# A minibinder interface on a DUF1569 domain-containing protein

The starting design was a 63-residue minibinder whose two helices and C-terminal tail lay against a DUF1569 domain-containing protein from Bacteroidota. All structures and binding effects described here were computed rather than measured.

Target sequence: MKKLVQYVNELKTYLLSASTLNEKVSSSSVGWHIDHSLLVLSQIIAAMETSDPVNYQYHFNLKRFIAFSMNRFPRGAAKAPKQVKPTEAFNETTTIAAFENIMRRLTVLENLAPNQFFLHPFFGKLNKKAAIKMLTIHTAHHILIIKDIIQKQA

Starting design: NALEEALAKLAMRNFKGLLKLADEIDKMDKGSPEFKAFMKKAKKSIPFMKKHYKPPPSPDDDF

A model of the two together, with the target as the first chain:
Amino acid sequence: MKKLVQYVNELKTYLLSASTLNEKVSSSSVGWHIDHSLLVLSQIIAAMETSDPVNYQYHFNLKRFIAFSMNRFPRGAAKAPKQVKPTEAFNETTTIAAFENIMRRLTVLENLAPNQFFLHPFFGKLNKKAAIKMLTIHTAHHILIIKDIIQKQA
Amino acid sequence: NALEEALAKLAMRNFKGLLKLADEIDKMDKGSPEFKAFMKKAKKSIPFMKKHYKPPPSPDDDF
């Protein structure tokens, strides 16, 4: 949990660069990656809140094992699902409000029952501990893309 | 440098290749020699991939 909170706070620091775009690195701006990351966090926490932990069943997943051991997701392997694609242009005021909301949502995530879960399309059912790890890797993944967009802007 | 780029390309290929093969191996019995051999190979490869994985720019956004 501490690392996820640290990454969300780091993500917020990139608001100043939100309009930055480098199509050699990503077809989307820094602001898109910020909004996408917050949307994923929000939607996954909401799905976990409504889950019944009785329905959680551990299933070993090799893709999950490899990605979690790497602490990385591969770039360009899969497109974001429509539900987590920002549909509106970046708006600083809206995104600042989203950050404030996400900080409260992270407290909800921390307080969930251990076997509350969501269904990941790639990794299967992820309980609280696995979901926190997945969200940490996912947020870091987009931070690395953002850094590349900014650093390769020349 | 050219060596760093070659190592990064190899690490990226190995990472994607292991994930693709994992879909096939995950269908096998976990006690099978094929499953165990894959796990041993994956565990051995991970430190190299972690050290050298620098994915190239991609126009598509990731999940």

The binder's helices covered a largely hydrophobic stretch of the target, running from F60 through a short helix bearing L62, F65, I66 and M70, and on to P74. Binder helix 1 presented F15, L19, I25 and D26 to this surface, among other residues, while helix 2 presented F35, F38, M39, M49 and K50. The tail passed the target's V25 and S28 and ended beside its histidines H120, H138 and H141. Each step mutated the running best, which at first was this design.

## The helical face around target L62

For the first mutation, I25->A, the predicted affinity was flat. The isoleucine had rested on target L62, which alanine scarcely reached. Nearby, binder L18 met target I66 as F38 left it, and binder D26 gained contact with target N61 and a hydrogen bond to the K63 backbone. These adjustments may have offset the loss. The starting design was retained.

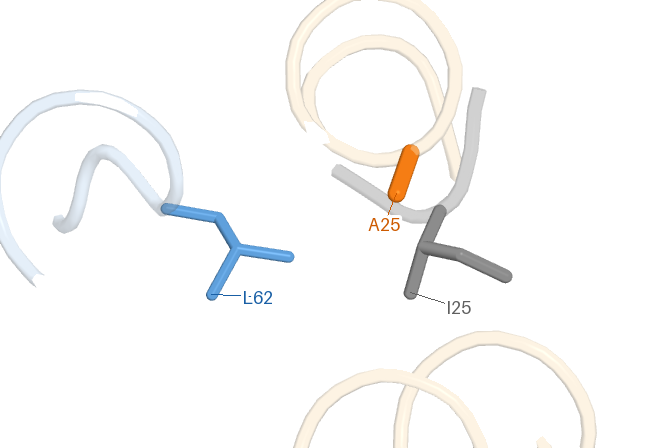
I25->A beside target L62, with the old side chain in gray, the new one in orange and the target in blue. These views use one predicted model apiece and draw its polar contacts as dashes; the text goes by what most predictions agree on, which may be fewer bonds.

With M39->W, I46->S, Y53->D and D62->M included, the binder was expected to fall far short of the running best. It could not be placed reliably on the target, so its new contacts were unknown. Previously, M39 had lain against target F60, L62 and F65, I46 against target S69, and Y53 against target M70 and R72, while D62 had hydrogen-bonded to target H141. Crowding and lost nonpolar surface were both plausible causes, but no mutation could be singled out.

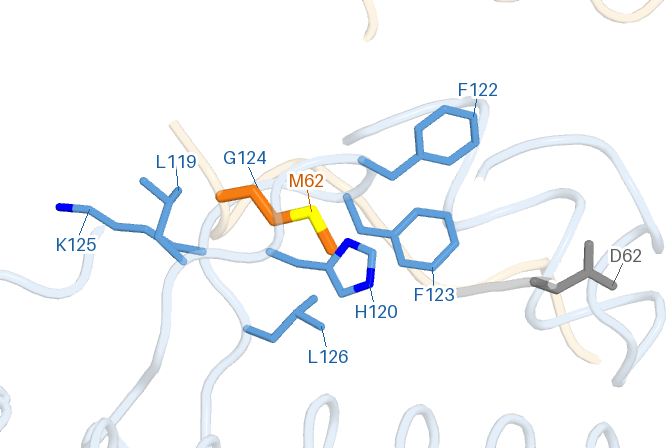
D62->M, with the variant laid onto the earlier design's pose, near target H120, F122 and F123.

The next step evaluated D26->V, and this binder was predicted to bind more weakly than the running best. Valine touched target L62 as aspartate had, but binder F35 drew away from target F60 and L62, and binder D23 no longer packed against target K63. A side chain branched close to the backbone may have altered how the helices were seated.

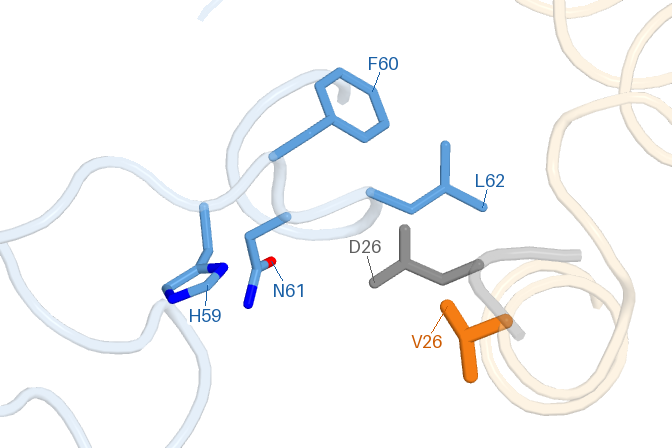
D26->V beside target H59, F60, N61 and L62.

For I25->V, D26->V, K50->T and D62->E together, the computed affinity dropped sharply, and no dependable binding mode emerged. The set repeated the unfavorable valine at position 26 and trimmed its neighbor over target L62. It also replaced the side chains that had hydrogen-bonded to the target's S69 backbone (K50) and to its H141 (D62). Their separate effects could not be resolved.

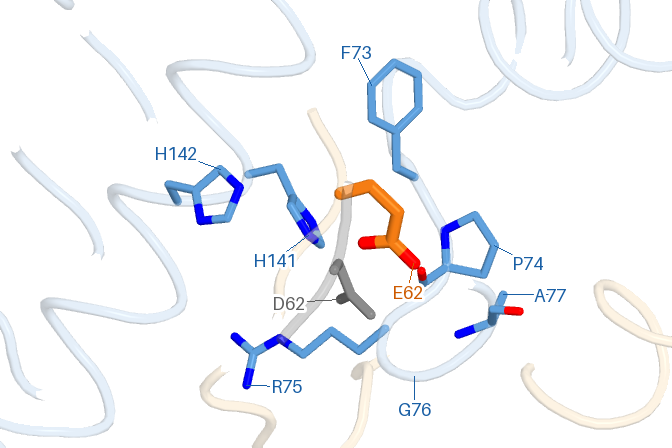
D62->E, with the variant superposed on the earlier design's pose, near target R75, G76, H141 and H142.

## The surface near target M70 and the binder's tail

As long as it carried F15->Y, Y53->F, D62->S and F63->E, the binder was predicted to track the running best closely. Y15 kept most of the original packing, though not with target F73, and added a hydrogen bond to the target's R72 backbone. F53 stayed on target M70 and R72 but gave up the bond to the R75 backbone. In the tail, S62 moved from target H141 to K79, and E63 lay against target H138 without the former H120 contact or H138 hydrogen bond. Keeping aromatic rings at 15 and 53 probably preserved the main fit. These mutations were not carried forward.

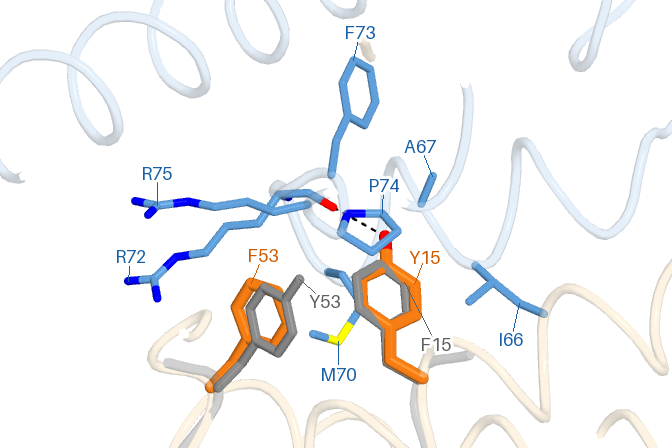
F15->Y and Y53->F among target I66, M70, R72, P74 and R75.

When D23->Q, D26->L, S58->Q and D62->L were evaluated, the binder was predicted to bind far more weakly than the running best. Its placement was uncertain. The mutations removed the charge behind D23's salt bridge to target K63 and the group through which D62 bonded to target H141, either of which might have mattered. S58 had paired with target V25 through the backbone, so the effect of changing its side chain was harder to infer.

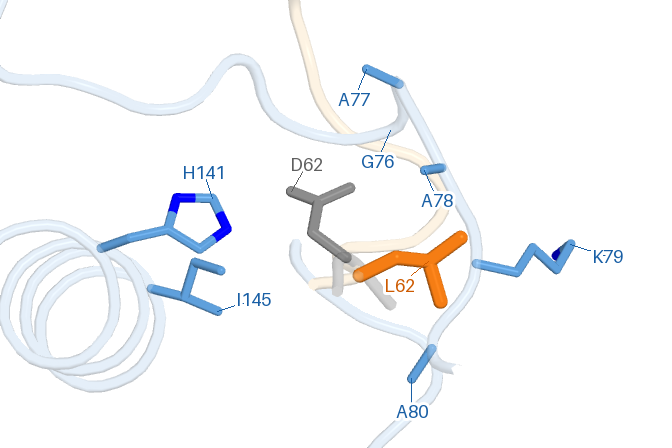
D62->L near target G76, A78, K79, H141 and I145.

For K50->L alone, the predicted affinity was down by a large margin, and the complex had no well-defined arrangement. Lysine had done two jobs, lying along target M70 and donating a hydrogen bond to the target's S69 backbone. Leucine could supply only nonpolar contact, which suggested that the polar tip helped locate helix 2 in this design.

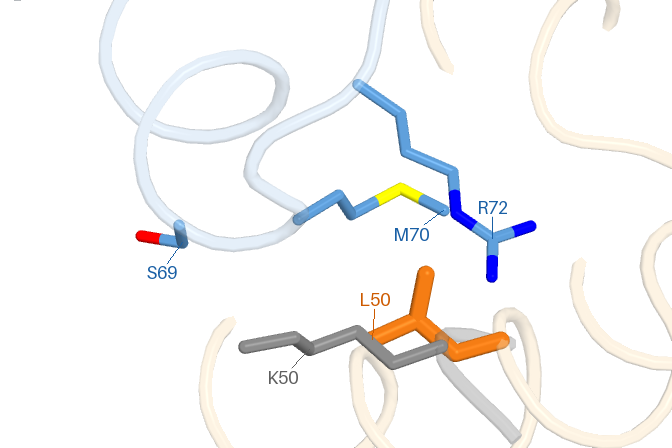
K50->L beside target S69, M70 and R72.

With K16->M, D26->M, M39->V and D62->Y in place, the binder was expected to stay level with the running best. M16 preserved the contact with target P74, and M26 reached target F60 as well as L62. The shorter V39 only grazed target L62 and F65, and binder F35 left L62. Y62 exchanged the bond to target H141 for packing along the target's A78 to P81 loop and F122. Gains and losses may have cancelled, and the starting design remained the running best.

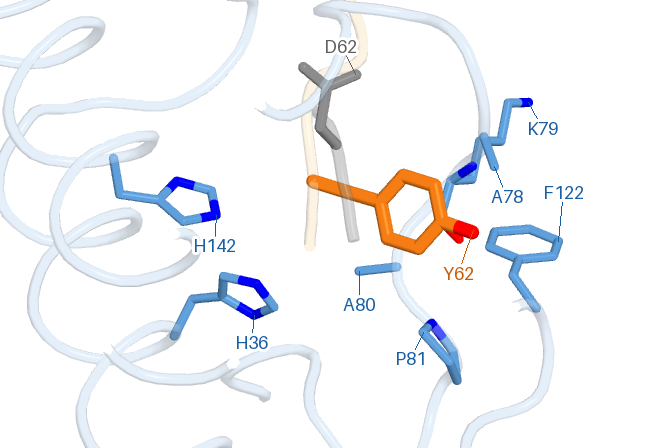
D62->Y among target A78, K79, A80, P81 and F122.

## The target's short helix and its adjoining loops

A further step evaluated F38->D, for which modelled binding was much weaker than that of the running best. The phenyl ring had spanned target L62 and I66, whereas the aspartate variant yielded no trustworthy pose. A small, charged side chain would both leave a gap and be costly to bury against these hydrophobic residues, which probably accounted for the loss.

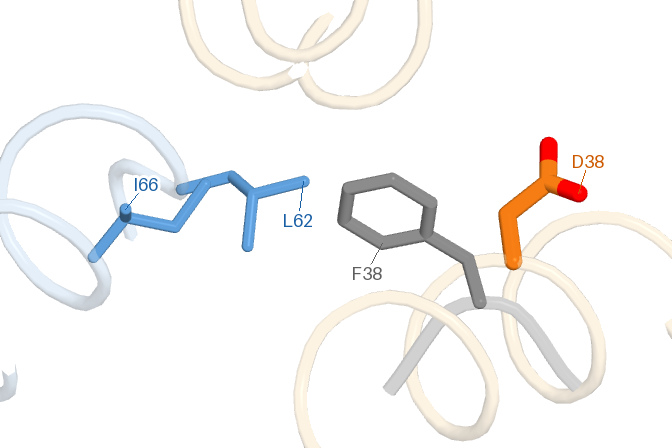
F38->D facing target L62 and I66.

For F15->D, D26->Y, P55->Y and D61->T, the computed affinity fell steeply, and the binder's position could not be established. F15 had nestled among target I66, M70, R72, F73 and P74, a setting likely to suit aspartate poorly. However, the other mutations altered residues that met target L62, R75, S28 and W32, so the loss could not be assigned to position 15 alone.

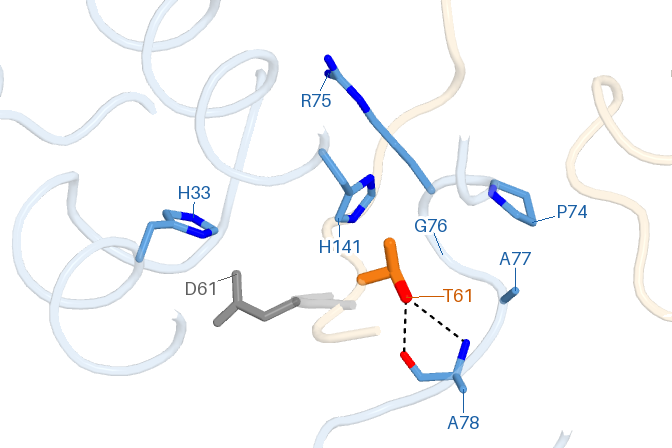
D61->T near target H33, R75, G76, A77 and H141.

Provided D26->Q was included, the binder was predicted to outbind the running best. Glutamine retained the contact with target L62 and added hydrogen bonds to the target backbone at F60 and L62, while binder D62 picked up target A80. Glutamine is longer than aspartate, and its amide can both donate and accept hydrogen bonds, which likely let it engage backbone groups that valine and methionine could not. This variant became the running best.

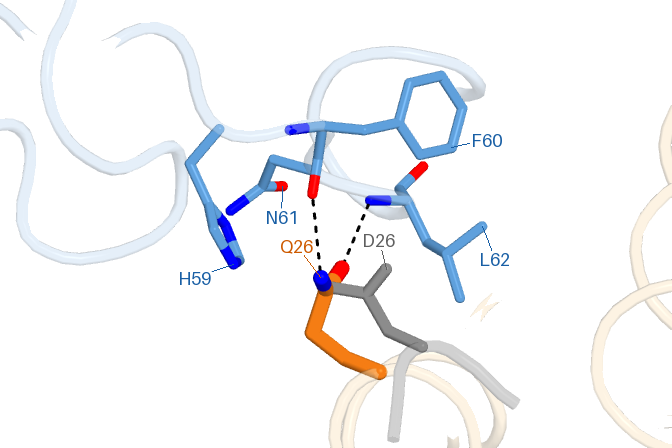
D26->Q alongside target H59, F60, N61 and L62.

## The periphery and the tail's binding site

The following step evaluated M12->D, K20->R, D29->P and S45->D, and this binder was predicted to bind more strongly than the running best. None of these positions touched the target consistently, before or after. Elsewhere, binder D62 traded target A80 for I145 and a hydrogen bond to the G76 backbone, binder F63 gained target P81, and binder Y53 lost its bond to the target's R75 backbone.

The contacts did not reveal how the mutations acted. Added negative charge may have complemented a target region rich in lysine and arginine, or proline may have stiffened the loop between the helices. All four were carried forward, together with Q26.

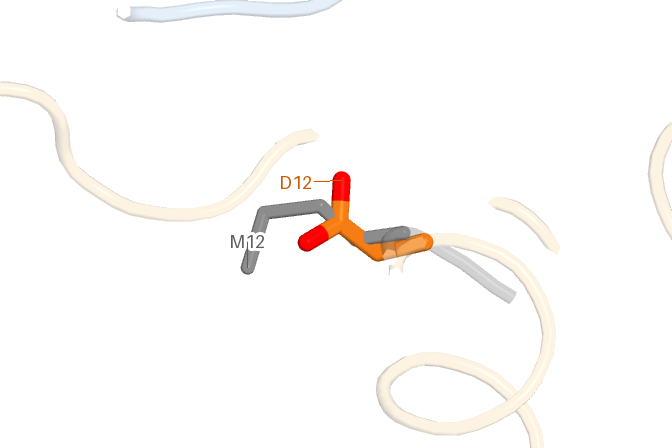
M12->D, with no target residue close enough to be drawn.

For Q26->D, K30->E, S58->A and F63->I, the predicted affinity was down. Restoring aspartate removed the hydrogen bonds to target F60 and L62, and E30 hardly reached F60. A58 kept its backbone pairing with target V25 but lost the bond to G76. I63 retained its backbone hydrogen bonds, added one to target H36 and still touched F122, but lacked the ring's packing against target A78, P81, H120 and P121. Reversing the earlier gain at position 26 probably contributed, though the others may also have done so.

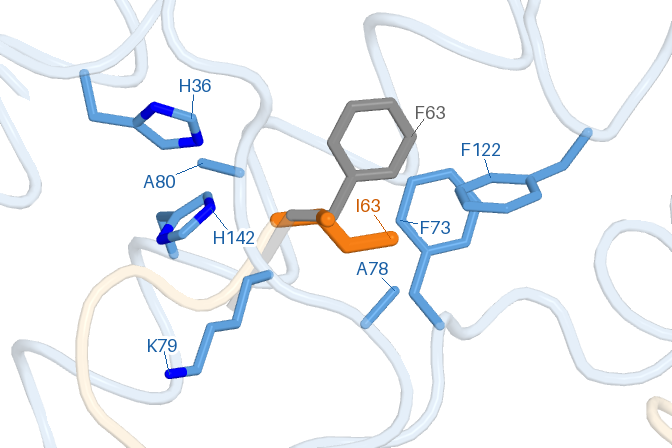
F63->I among target H36, A78, F122 and H142.

With F38->M, K50->L, P59->S and D61->W included, the binder was expected to underperform the running best. M38 held target L62 but not I66, and L50 held target M70 without bonding to S69. S59 lost proline's backbone bonds to target S27 and lay against R75, while W61 left target S27, S28 and W32 for K79. Lost hydrogen bonds offered a plausible explanation. Unlike the earlier K50->L variant, this one retained a defined pose, so the cost of that leucine appeared to depend on the surrounding sequence.

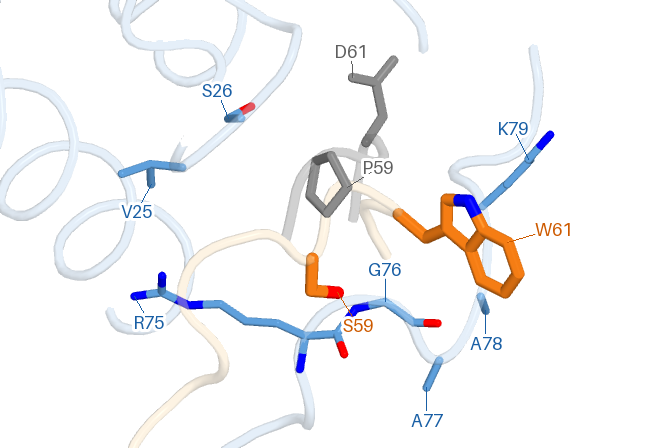
D61->W and P59->S near target V25, S26, R75 and K79.

## Helix 1 and its flanking loops

For E24->D, the computed affinity was essentially unchanged. Neither side chain made lasting contact with the target, and the negative charge was conserved, which probably explained the indifference. The running best kept E24.

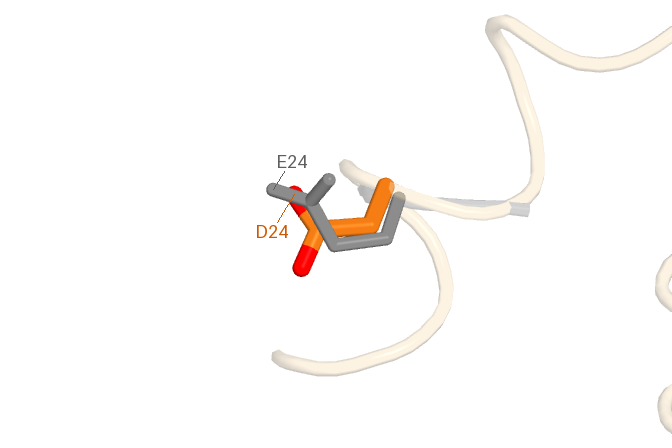
E24->D, with no target residue near enough to appear.

Carrying N1->S, the binder was predicted to keep pace with the running best. Its first residue stayed clear of the interface in both forms. Binder D61 lost a hydrogen bond to target S27 at no evident cost, and the mutation was not adopted.

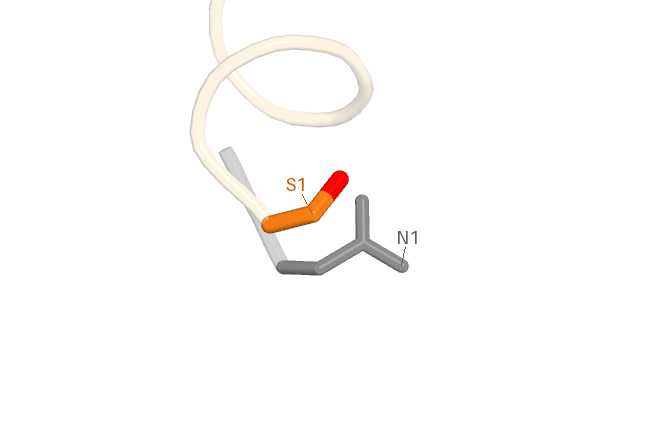
N1->S, with the target too distant to be drawn.

M28->K was evaluated next, and this binder was modelled as binding about as strongly as the running best. Neither residue engaged the target steadily from this loop position, although binder M39 regained contact with target L62. The running best was unchanged.

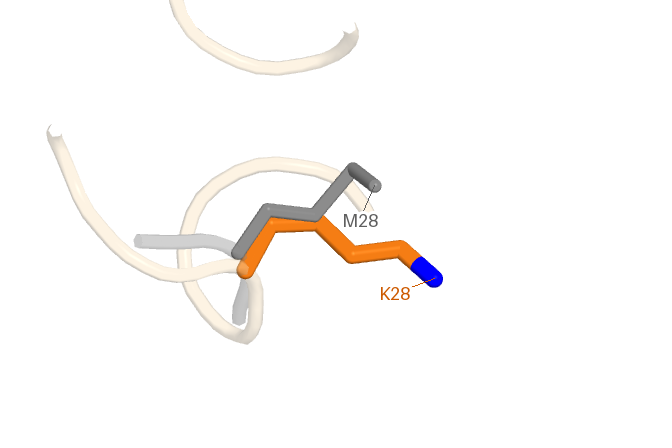
M28->K, with no target residue in drawing range.

For L19->K, K30->Q, M49->W and S58->N, the predicted affinity was far lower, and no reliable complex was obtained. L19 had sat among target K63, I66 and P74, where lysine would bring a charge close to both nonpolar surface and another lysine. Tryptophan might also have crowded target M70, against which M49 had fitted. These effects could not be separated from the changes beside target F60 and V25.

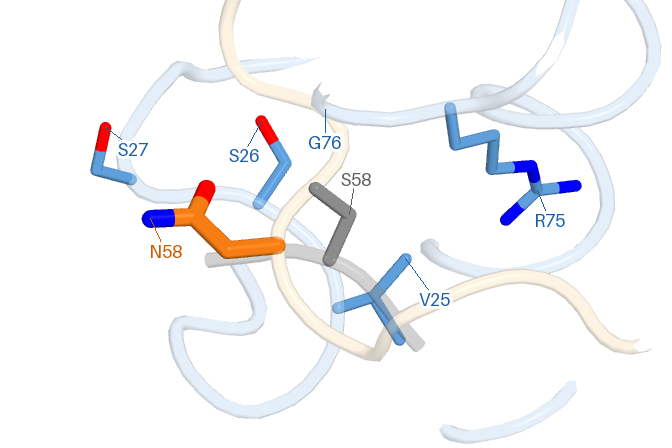
S58->N near target V25, S26, S27, R75 and G76.

## The interface as a whole

The best design combined D26->Q with M12->D, K20->R, D29->P and S45->D. It was predicted to bind far better than the starting design, through a confidently modelled interface.

Final design: NALEEALAKLADRNFKGLLRLADEIQKMPKGSPEFKAFMKKAKKDIPFMKKHYKPPPSPDDDF

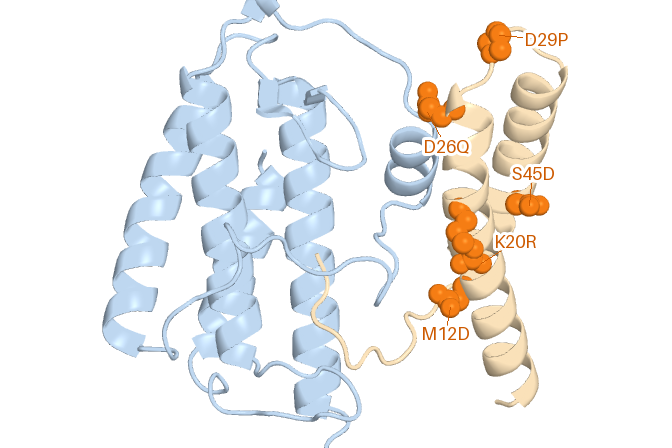
The whole final complex, with the target in pale blue, the binder in pale orange and the side chains that differ from the start as orange spheres.

The predictions favored a binder that covered the target's L62, I66, M70 and P74 with nonpolar side chains. The evidence was clearest for binder F38, while combined mutations were consistent with a need for aromatic rings at 15 and 53, leucine at 19 and methionine at 49. At the edges of this patch, the favored residues were long and polar enough to bond to the target backbone, namely Q26 at target F60 and L62, and K50 at target S69. The best tail paired its backbone with target V25 and S27, used D61 and D62 for hydrogen bonds and set F63 beside target H120 and F122, although positions 62 and 63 tolerated some substitutions.

Away from the interface, the predictions favored D12, R20, P29 and D45 as a group and were indifferent to the mutations tried at 1, 24 and 28. They argued against placing charge in the hydrophobic patch, putting valine at 26, or giving up side chains that hydrogen-bonded to the target backbone at either end of its short helix.